A surface crowded with lysine and arginine poses an awkward problem for a binder. Those side chains end in positive charges, but their stems are flexible hydrocarbon, so a partner must settle where to offer charge, hydrogen bonds or nonpolar packing. The target here, the mRNA-degrading endonuclease RelE from Clostridia, presents such a surface, and the binder is a helical miniprotein of 91 residues. All structures and outcomes are computed, with effects on binding predicted from modelled interfaces and never measured.

Target sequence: MYKILPLKKKIEKSIRELPPAYRNKLKDAFQEIETSPYYHPTGKISPFKGNLKHLGWHYDLSDNYRIHYEIDEATKEITITYIGPHPKYK

Starting binder: MLEILLEALVREAERLIRLLEEYEDDPELSRRLFLDAVMTLTRMEAVAARLGMEGVYERYSRRFDEVFFYGVNEDDTPEEAAARRRRARQQ

Predicted structure:
Amino acid sequence: MYKILPLKKKIEKSIRELPPAYRNKLKDAFQEIETSPYYHPTGKISPFKGNLKHLGWHYDLSDNYRIHYEIDEATKEITITYIGPHPKYK
Amino acid sequence: MLEILLEALVREAERLIRLLEEYEDDPELSRRLFLDAVMTLTRMEAVAARLGMEGVYERYSRRFDEVFFYGVNEDDTPEEAAARRRRARQQ
């Protein structure tokens, strides 16, 4: 069972700045990440790839907004590192 | 009927803000309370807009942000933020 570690203040501030529709999705999104951080049945979770692999994983709140997180498999701990608009990948 | 719902959301937001202040150095409880407060404020925003009472939402949104984010560093954990706020209040 995985556990999301306490959110840093910058992440909490990002949550407050989200559009309302995405704020409503966060509780379920966090629960889904804690339950299954590597796989989502409708494809919302994917690893970063290539030269972005060090960023870990992302959960897509929509085409426009994402949660980024890192997994410590040894401790079953998850660190949320970003919540916000989807940056364009190159 | 929406007025009764708005009043209930205001009371819940007031309760959650007090609990966040009271339990600021309990990181697991603080995260749960924070998310509950965000959800309550989001519902309040929607209900207040339907009633034409956006000022109520704006007041509680501002109060929450002032209470929760005053005197913190962006890299603070909830525990570090609580310690920083305690130090600031002693001055």
């Amino acid at each position: 069972m995985y556990k999301i570690l306490p959110l840093k203040k910058k992440i909490e501030k990002s949550i407050r700045e989200l559009p309302p529709a995405y704020r409503n999705k966060l509780k379920d999104a966090f629960q889904e990440i804690e339950t299954s951080p590597y796989y989502h049945p409708t494809g919302k979770i994917s690893p970063f790839k290539g030269n972005l692999k060090h960023l870990g994983w992302h959960y897509d709140l929509s085409d426009n907004y994402r949660i980024h997180y890192e997994i410590d498999e040894a401790t079953k701990e998850i660190t949320i590192t970003y919540i916000g608009p989807h940056p364009k990948y190159k | 009927m929406l007025e009764i719902l708005l009043e209930a959301l205001v009371r819940e937001a007031e309760r959650l803000i007090r609990l966040l202040e009271e339990y600021e150095d309990d990181p697991e409880l603080s995260r749960r309370l924070f998310l509950d407060a965000v959800m309550t404020l989001t519902r309040m925003e929607a209900v207040a807009a339907r009633l034409g009472m956006e000022g109520v939402y704006e007041r509680y949104s501002r109060r929450f942000d002032e209470v929760f984010f005053y005197g913190v560093n962006e890299d603070d954990t909830p525990e570090e933020a609580a310690a920083r706020r305690r130090r600031a209040r002693q001055q």

The binder meets the target mainly through helices 2 and 3 and the loop that follows. Each trial makes one or two swaps in the running best, which is initially the starting design.

Trial 1 combines R31->T in helix 2 with F64->L in helix 3. R31 packs against the target's I4 and L7 and forms a salt bridge with its E34, while F64 lies against target R16. The pair scores above the starting design and is carried forward. T31 gives up the salt bridge but still touches target L7 and hydrogen bonds to its backbone, and L64 keeps the contact with target R16. A short side chain anchored to backbone may be easier to hold in place than an arginine, though neither swap can be credited alone.

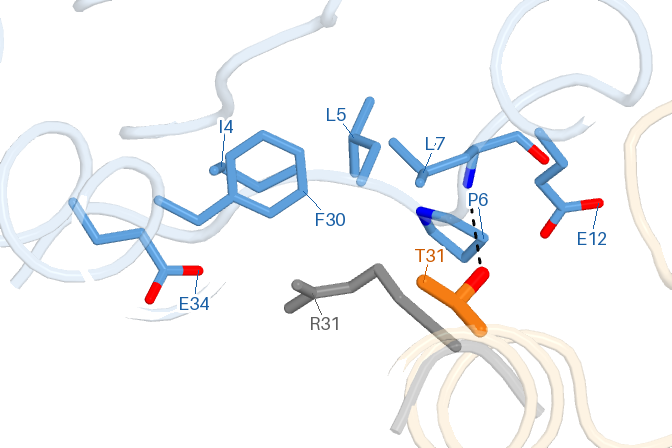
R31->T beside target I4, L7 and E34, with the old side chain in gray, the new one in orange and target residues in blue. Here and below, any dashes link polar atoms that lie close in one sampled model; the discussion ignores those that don't recur across predictions.

Trial 2 is T42->Y in helix 2, where the threonine rests on target P20 and hydrogen bonds to target R23. This scores far below the running best. Tyrosine still meets P20, but the bond to R23 is gone. Probably the large ring cannot put its hydroxyl where threonine does.

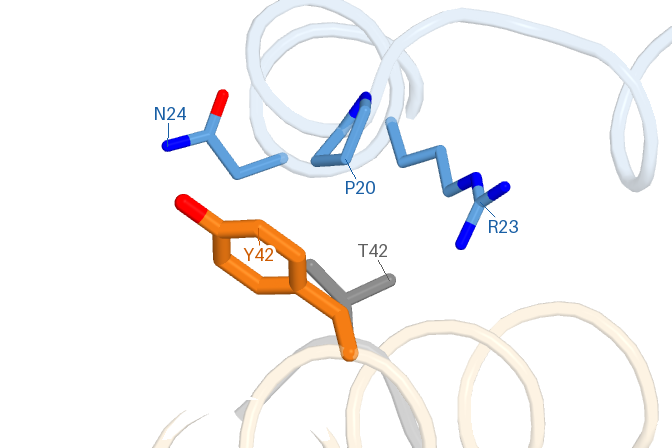
T42->Y with target P20, R23 and N24.

Trial 3 tests F69->Y in helix 3, at a ring that packs against the target's K9, E12, K13 and R16. The result falls below the running best. Y69 hydrogen bonds to the backbone of target K13 but packs only on that residue, and binder F68 loses its backbone hydrogen bond to target K9. Satisfying the added hydroxyl seems to pull the ring out of a broad bed of side-chain stems.

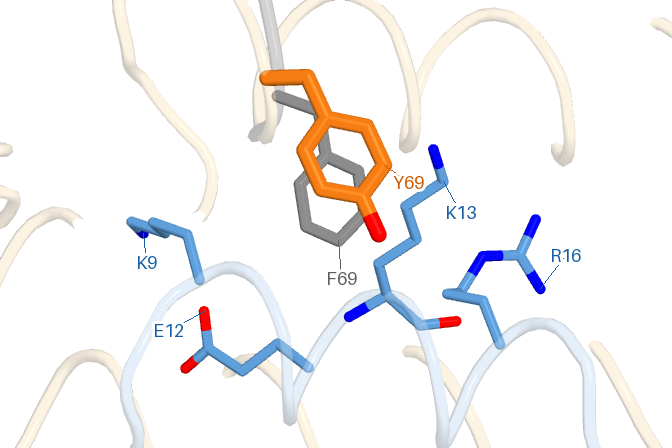
F69->Y among target K9, E12, K13 and R16.

In trial 4, S30->H replaces a helix 2 serine that has no consistent contact with the target. It scores above the running best and is kept. Histidine hydrogen bonds to both target K9 and E12, plausibly because it is longer and its ring can both donate and accept. That apparently outweighs the loss of binder S61's backbone bond to target R16, L64's packing on that arginine, and F68's packing on target K9.

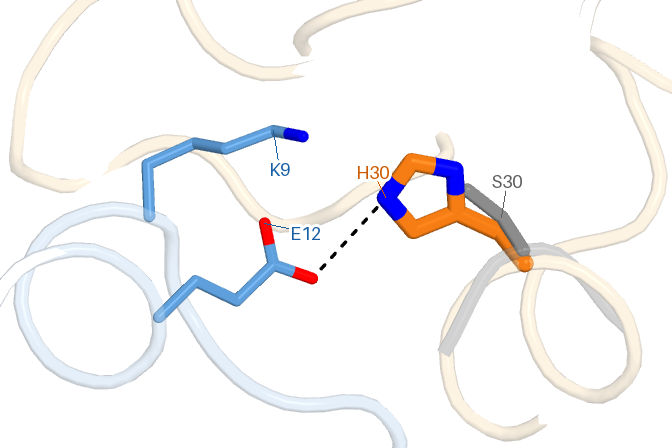
S30->H with target K9 and E12.

Trial 5 pairs L41->T with E45->D, both in helix 2. L41 only grazes target R16, whereas E45 forms a salt bridge with target R23. Together they score below the running best. Neither new residue holds a contact, and binder V38 and S61 lose contacts with target I15 and R16, although M39 gains one with target K27. Aspartate may be too short to reach R23, but the threonine could share the blame.

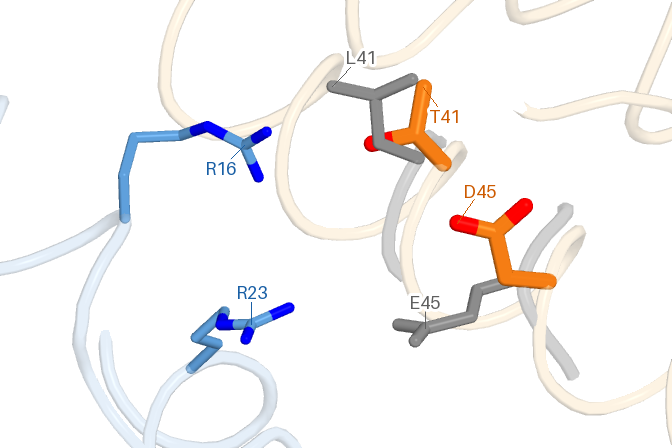
L41->T and E45->D near target R16 and R23.

Trial 6 makes D76->H in the loop, where the backbone of D76 hydrogen bonds to the backbone of target K9. The variant comes in below the running best. That bond survives and binder L64 regains target R16, but neighbouring D75 loses its salt bridge with target K10. Removing a negative charge beside several lysines, or shifting the loop, could explain the drop.

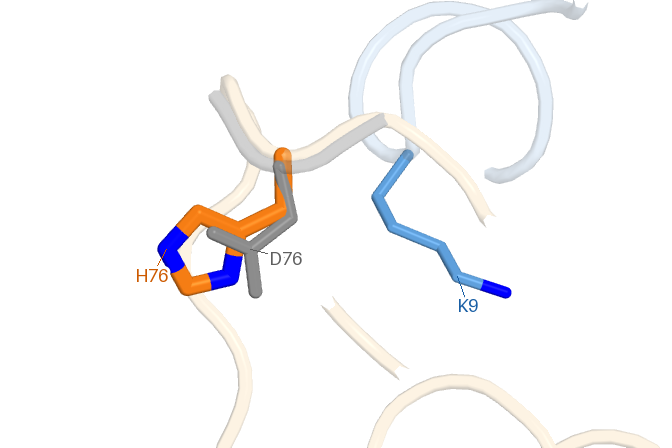
D76->H next to target K9.

Trial 7 is P27->L, at a helix 2 proline that packs against target P6. It scores below the running best. Leucine only brushes P6, and binder H30 and T31 lose hydrogen bonds to target K9 and L7. Binder M39 also trades target N24 for K27. The cost probably lies in how leucine disturbs its neighbours' contacts.

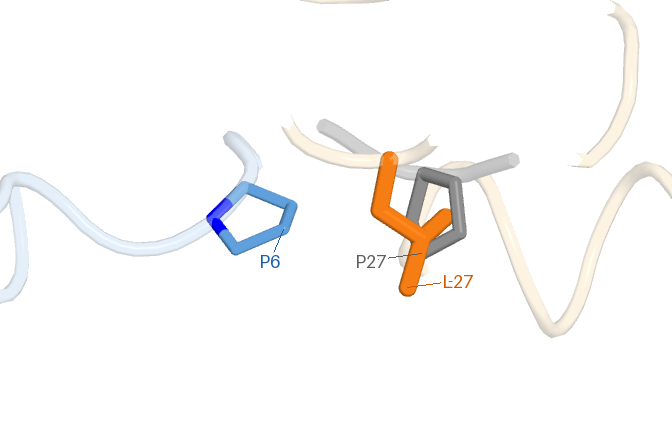
P27->L beside target P6.

Trial 8 brings together F34->L and T42->F in helix 2. F34 spans the target's E12, I15 and R16, and T42 contacts its P20 and R23. The combination lands below the running best. L34 reaches only E12, while F42 packs on target R16, L18 and R23 without threonine's hydrogen bond. Nearby contacts reshuffle, and binder F68 loses its backbone bond to target K9. Added bulk at one position apparently fails to replace the original fit, though the two effects cannot be separated.

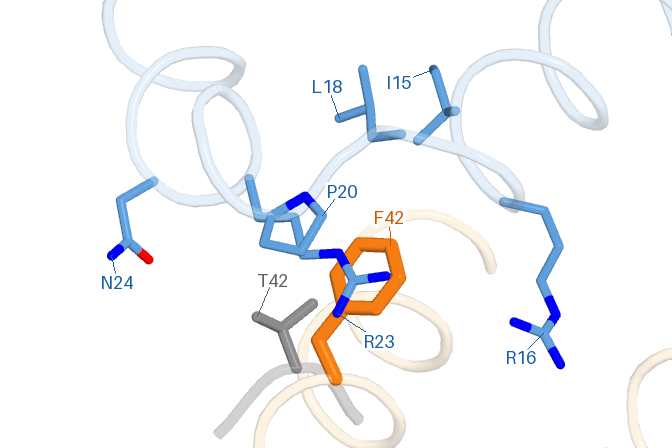
T42->F with target R16, L18, P20 and R23.

Trial 9 tries F68->N in helix 3. In the running best, F68 contributes a hydrogen bond from its backbone to target K9, with no steady packing by its ring. The swap scores above the running best and is carried forward. N68 keeps the backbone bond and adds side-chain hydrogen bonds to target K9 and E12, while binder S61 and L64 recover their lost contacts with target R16. An amide, with both a donor and an acceptor, likely suits this oppositely charged pair better than an idle ring.

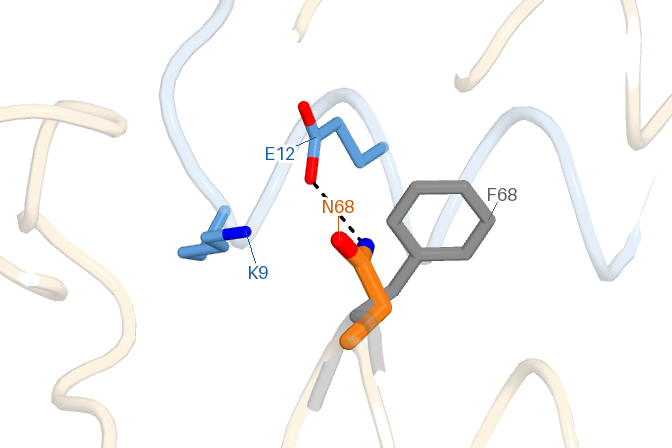
F68->N with target K9 and E12.

Trial 10 combines E28->D in helix 2 with T77->R in the loop. E28 packs on target K3 and forms a salt bridge with it, and T77 lightly touches target L7 and K8. The design scores about level with the running best, so neither swap is kept. D28 preserves the salt bridge, and R77 packs on target K8. Small gains and losses may cancel.

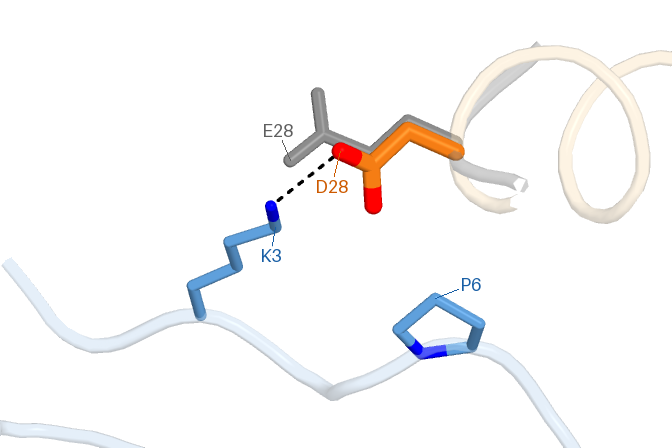
E28->D near target K3 and P6.

Trial 11 changes two loop residues, E74->Q and D75->W. E74 makes a backbone-to-backbone hydrogen bond with target K10, and D75 by now has only glancing contact with target K8 and K10. The pair roughly ties with the running best and is set aside. Q74 keeps the backbone bond and packs on K10, while W75 lies against both lysines. The extra packing may just offset the loss of two negative charges.

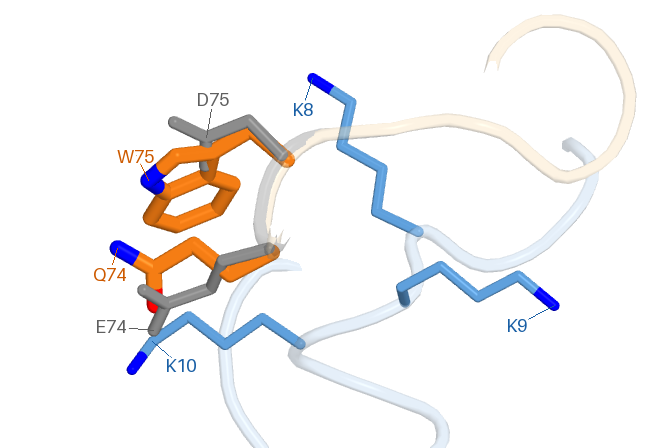
E74->Q and D75->W alongside target K8, K9 and K10.

In trial 12, D36->Q alters a helix 2 aspartate that forms a salt bridge with target K27. The score is essentially unchanged, and the running best stands. Glutamine finds no lasting partner, which suggests the bridge is worth little, as is common when water competes for both charges.

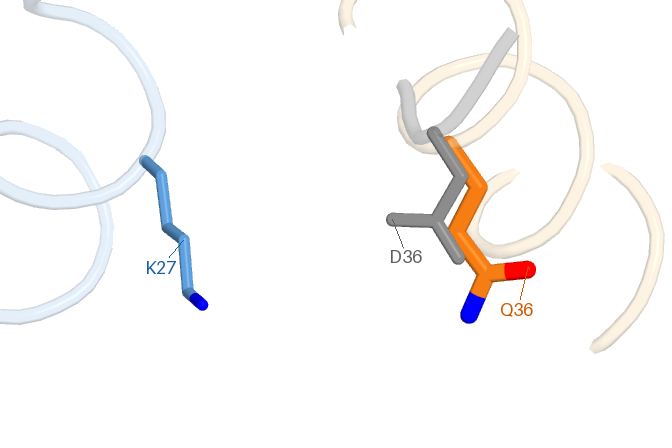
D36->Q near target K27.

Trial 13 is L35->W in helix 2, where leucine packs against target F30. This one scores below the running best. Tryptophan reaches target I15 and L26 as well as F30, but binder P27, T31 and D36 lose contacts with target P6, L7 and K27, respectively. The larger ring probably props the helix away from its other partners.

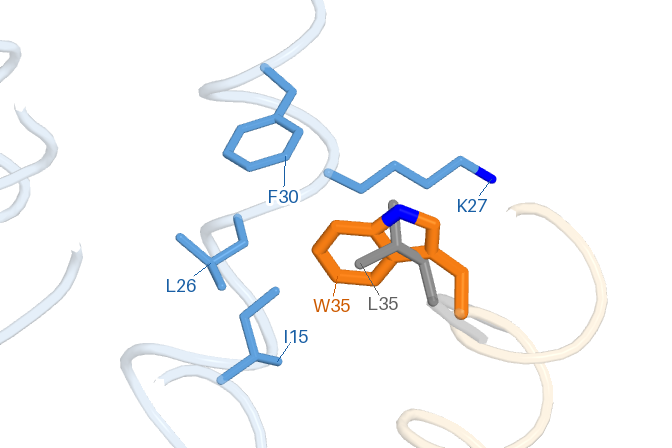
L35->W among target I15, L26, K27 and F30.

Trial 14 makes F34->R, at the ring lying across target E12, I15 and R16. The design scores far below the running best. Arginine forms a salt bridge with E12 but abandons I15 and R16 and brings its charge close to target K9. Binder H30 loses both hydrogen bonds, and S61 loses its backbone bond to target R16. The new ion pair seems to cost both nonpolar packing and an existing polar network.

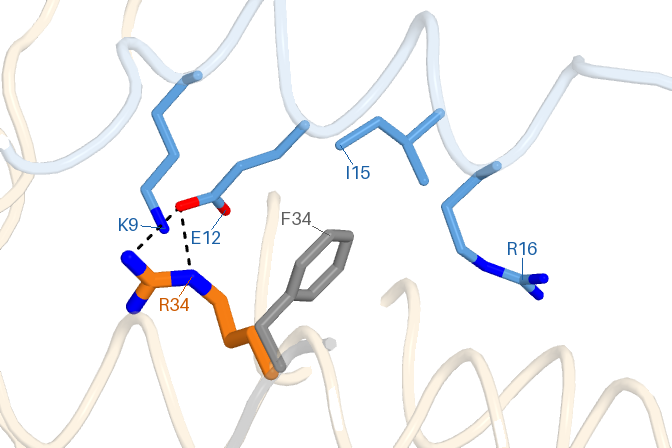
F34->R with target K9, E12, I15 and R16.

Trial 15 tests P27->R, again at the proline resting on target P6. It scores about the same as the running best and is not adopted. Arginine only skims target L5 and P6, but the neighbouring contacts hold, unlike with leucine. Proline itself therefore looks dispensable, although the contacts do not explain why only leucine disturbs its neighbours.

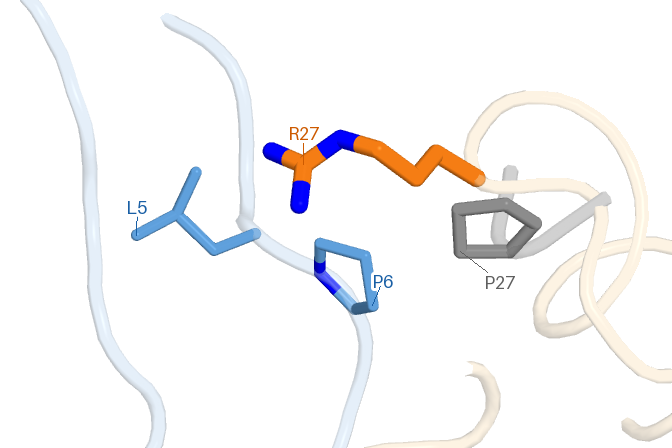
P27->R beside target L5 and P6.

Trial 16 is E28->Q, at the glutamate that pairs with target K3. The variant scores on a par with the running best, which stays in place. Glutamine makes only faint contact with target K3 and P6, so this salt bridge also appears to add little.

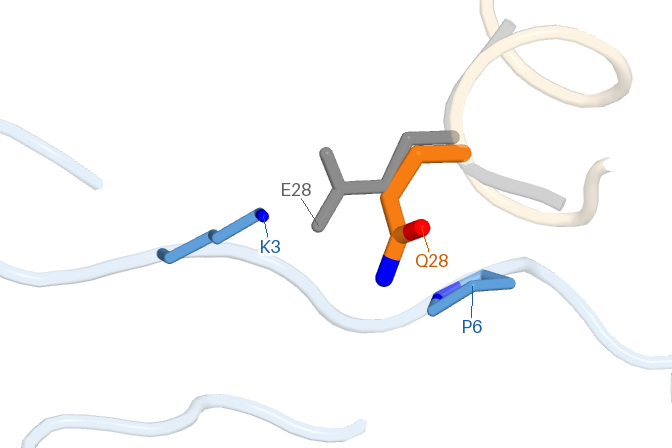
E28->Q near target K3 and P6.

Trial 17 makes V38->L in helix 2, where valine packs against target I15 and R23. The outcome is a score below the running best. Leucine adds contact with target R16, but binder F34 loses target I15 and R16, and E45 loses its salt bridge with target R23. One extra carbon and a different branch point seem enough to crowd the neighbouring ring.

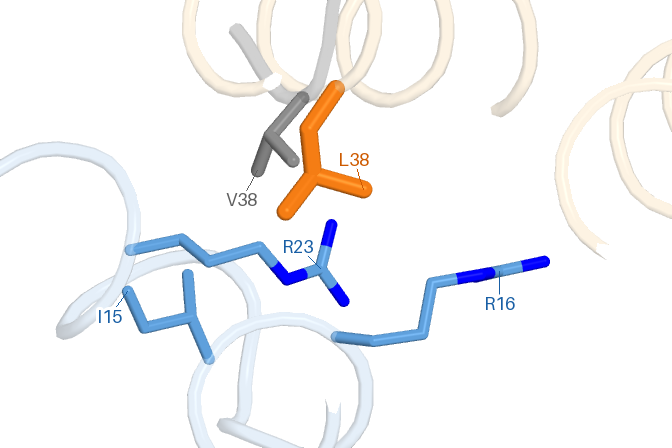
V38->L with target I15, R16 and R23.

Trial 18 couples F34->L with D36->S. F34 covers target E12, I15 and R16, and D36 pairs with target K27. The two score below the running best. L34 again reaches only E12, S36 has no stable contact, and binder M39 loses target N24. Since glutamine at 36 gives up the same bridge at no clear cost, the missing phenylalanine is the likelier cause, though this trial does not isolate it.

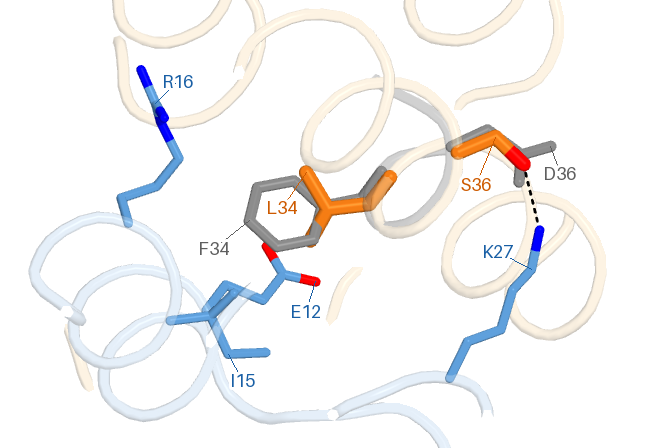
F34->L and D36->S with target E12, I15, R16 and K27.

The overall best is the design from trial 9, carrying R31->T, F64->L, S30->H and F68->N. It scores far above the start, and its interface is predicted with confidence.

Final binder: MLEILLEALVREAERLIRLLEEYEDDPELHTRLFLDAVMTLTRMEAVAARLGMEGVYERYSRRLDEVNFYGVNEDDTPEEAAARRRRARQQ

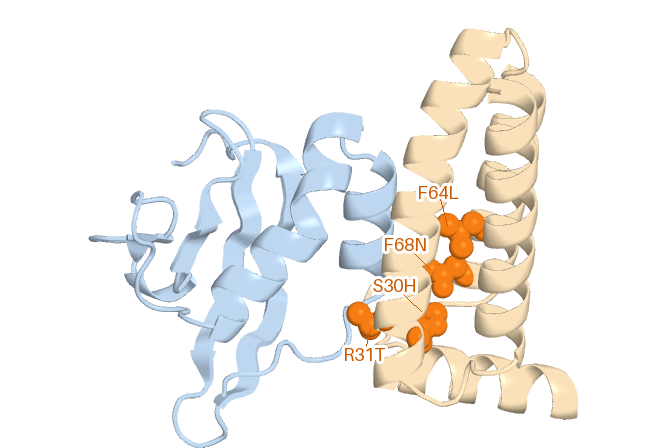
The final complex, with the target in pale blue, the binder in pale orange and side chains that differ from the start as orange spheres.

For this target, the predictions favor a snug nonpolar core with well-placed neutral hydrogen bonders beside it. Binder positions 34 and 69 do best with phenylalanine, spread over the target's I15 and the stems of its K9, E12, K13 and R16. Positions 35 and 38 suit leucine and valine, and 42 suits a small threonine that bonds to target R23. At 30 and 68, histidine and asparagine can each engage both target K9 and E12. T31 and L64 are favored as a pair, and the loop's backbone bonds to target K9 and K10 persist in the final design.

The salt bridges from binder 28 and 36 look optional, whereas E45 and D76 are safer left alone. The predictions argue against extra bulk at 35, 38 or 42, leucine at 27, a hydroxyl on the ring at 69 and, especially, arginine at 34, because a new contact here often comes at the expense of several existing ones.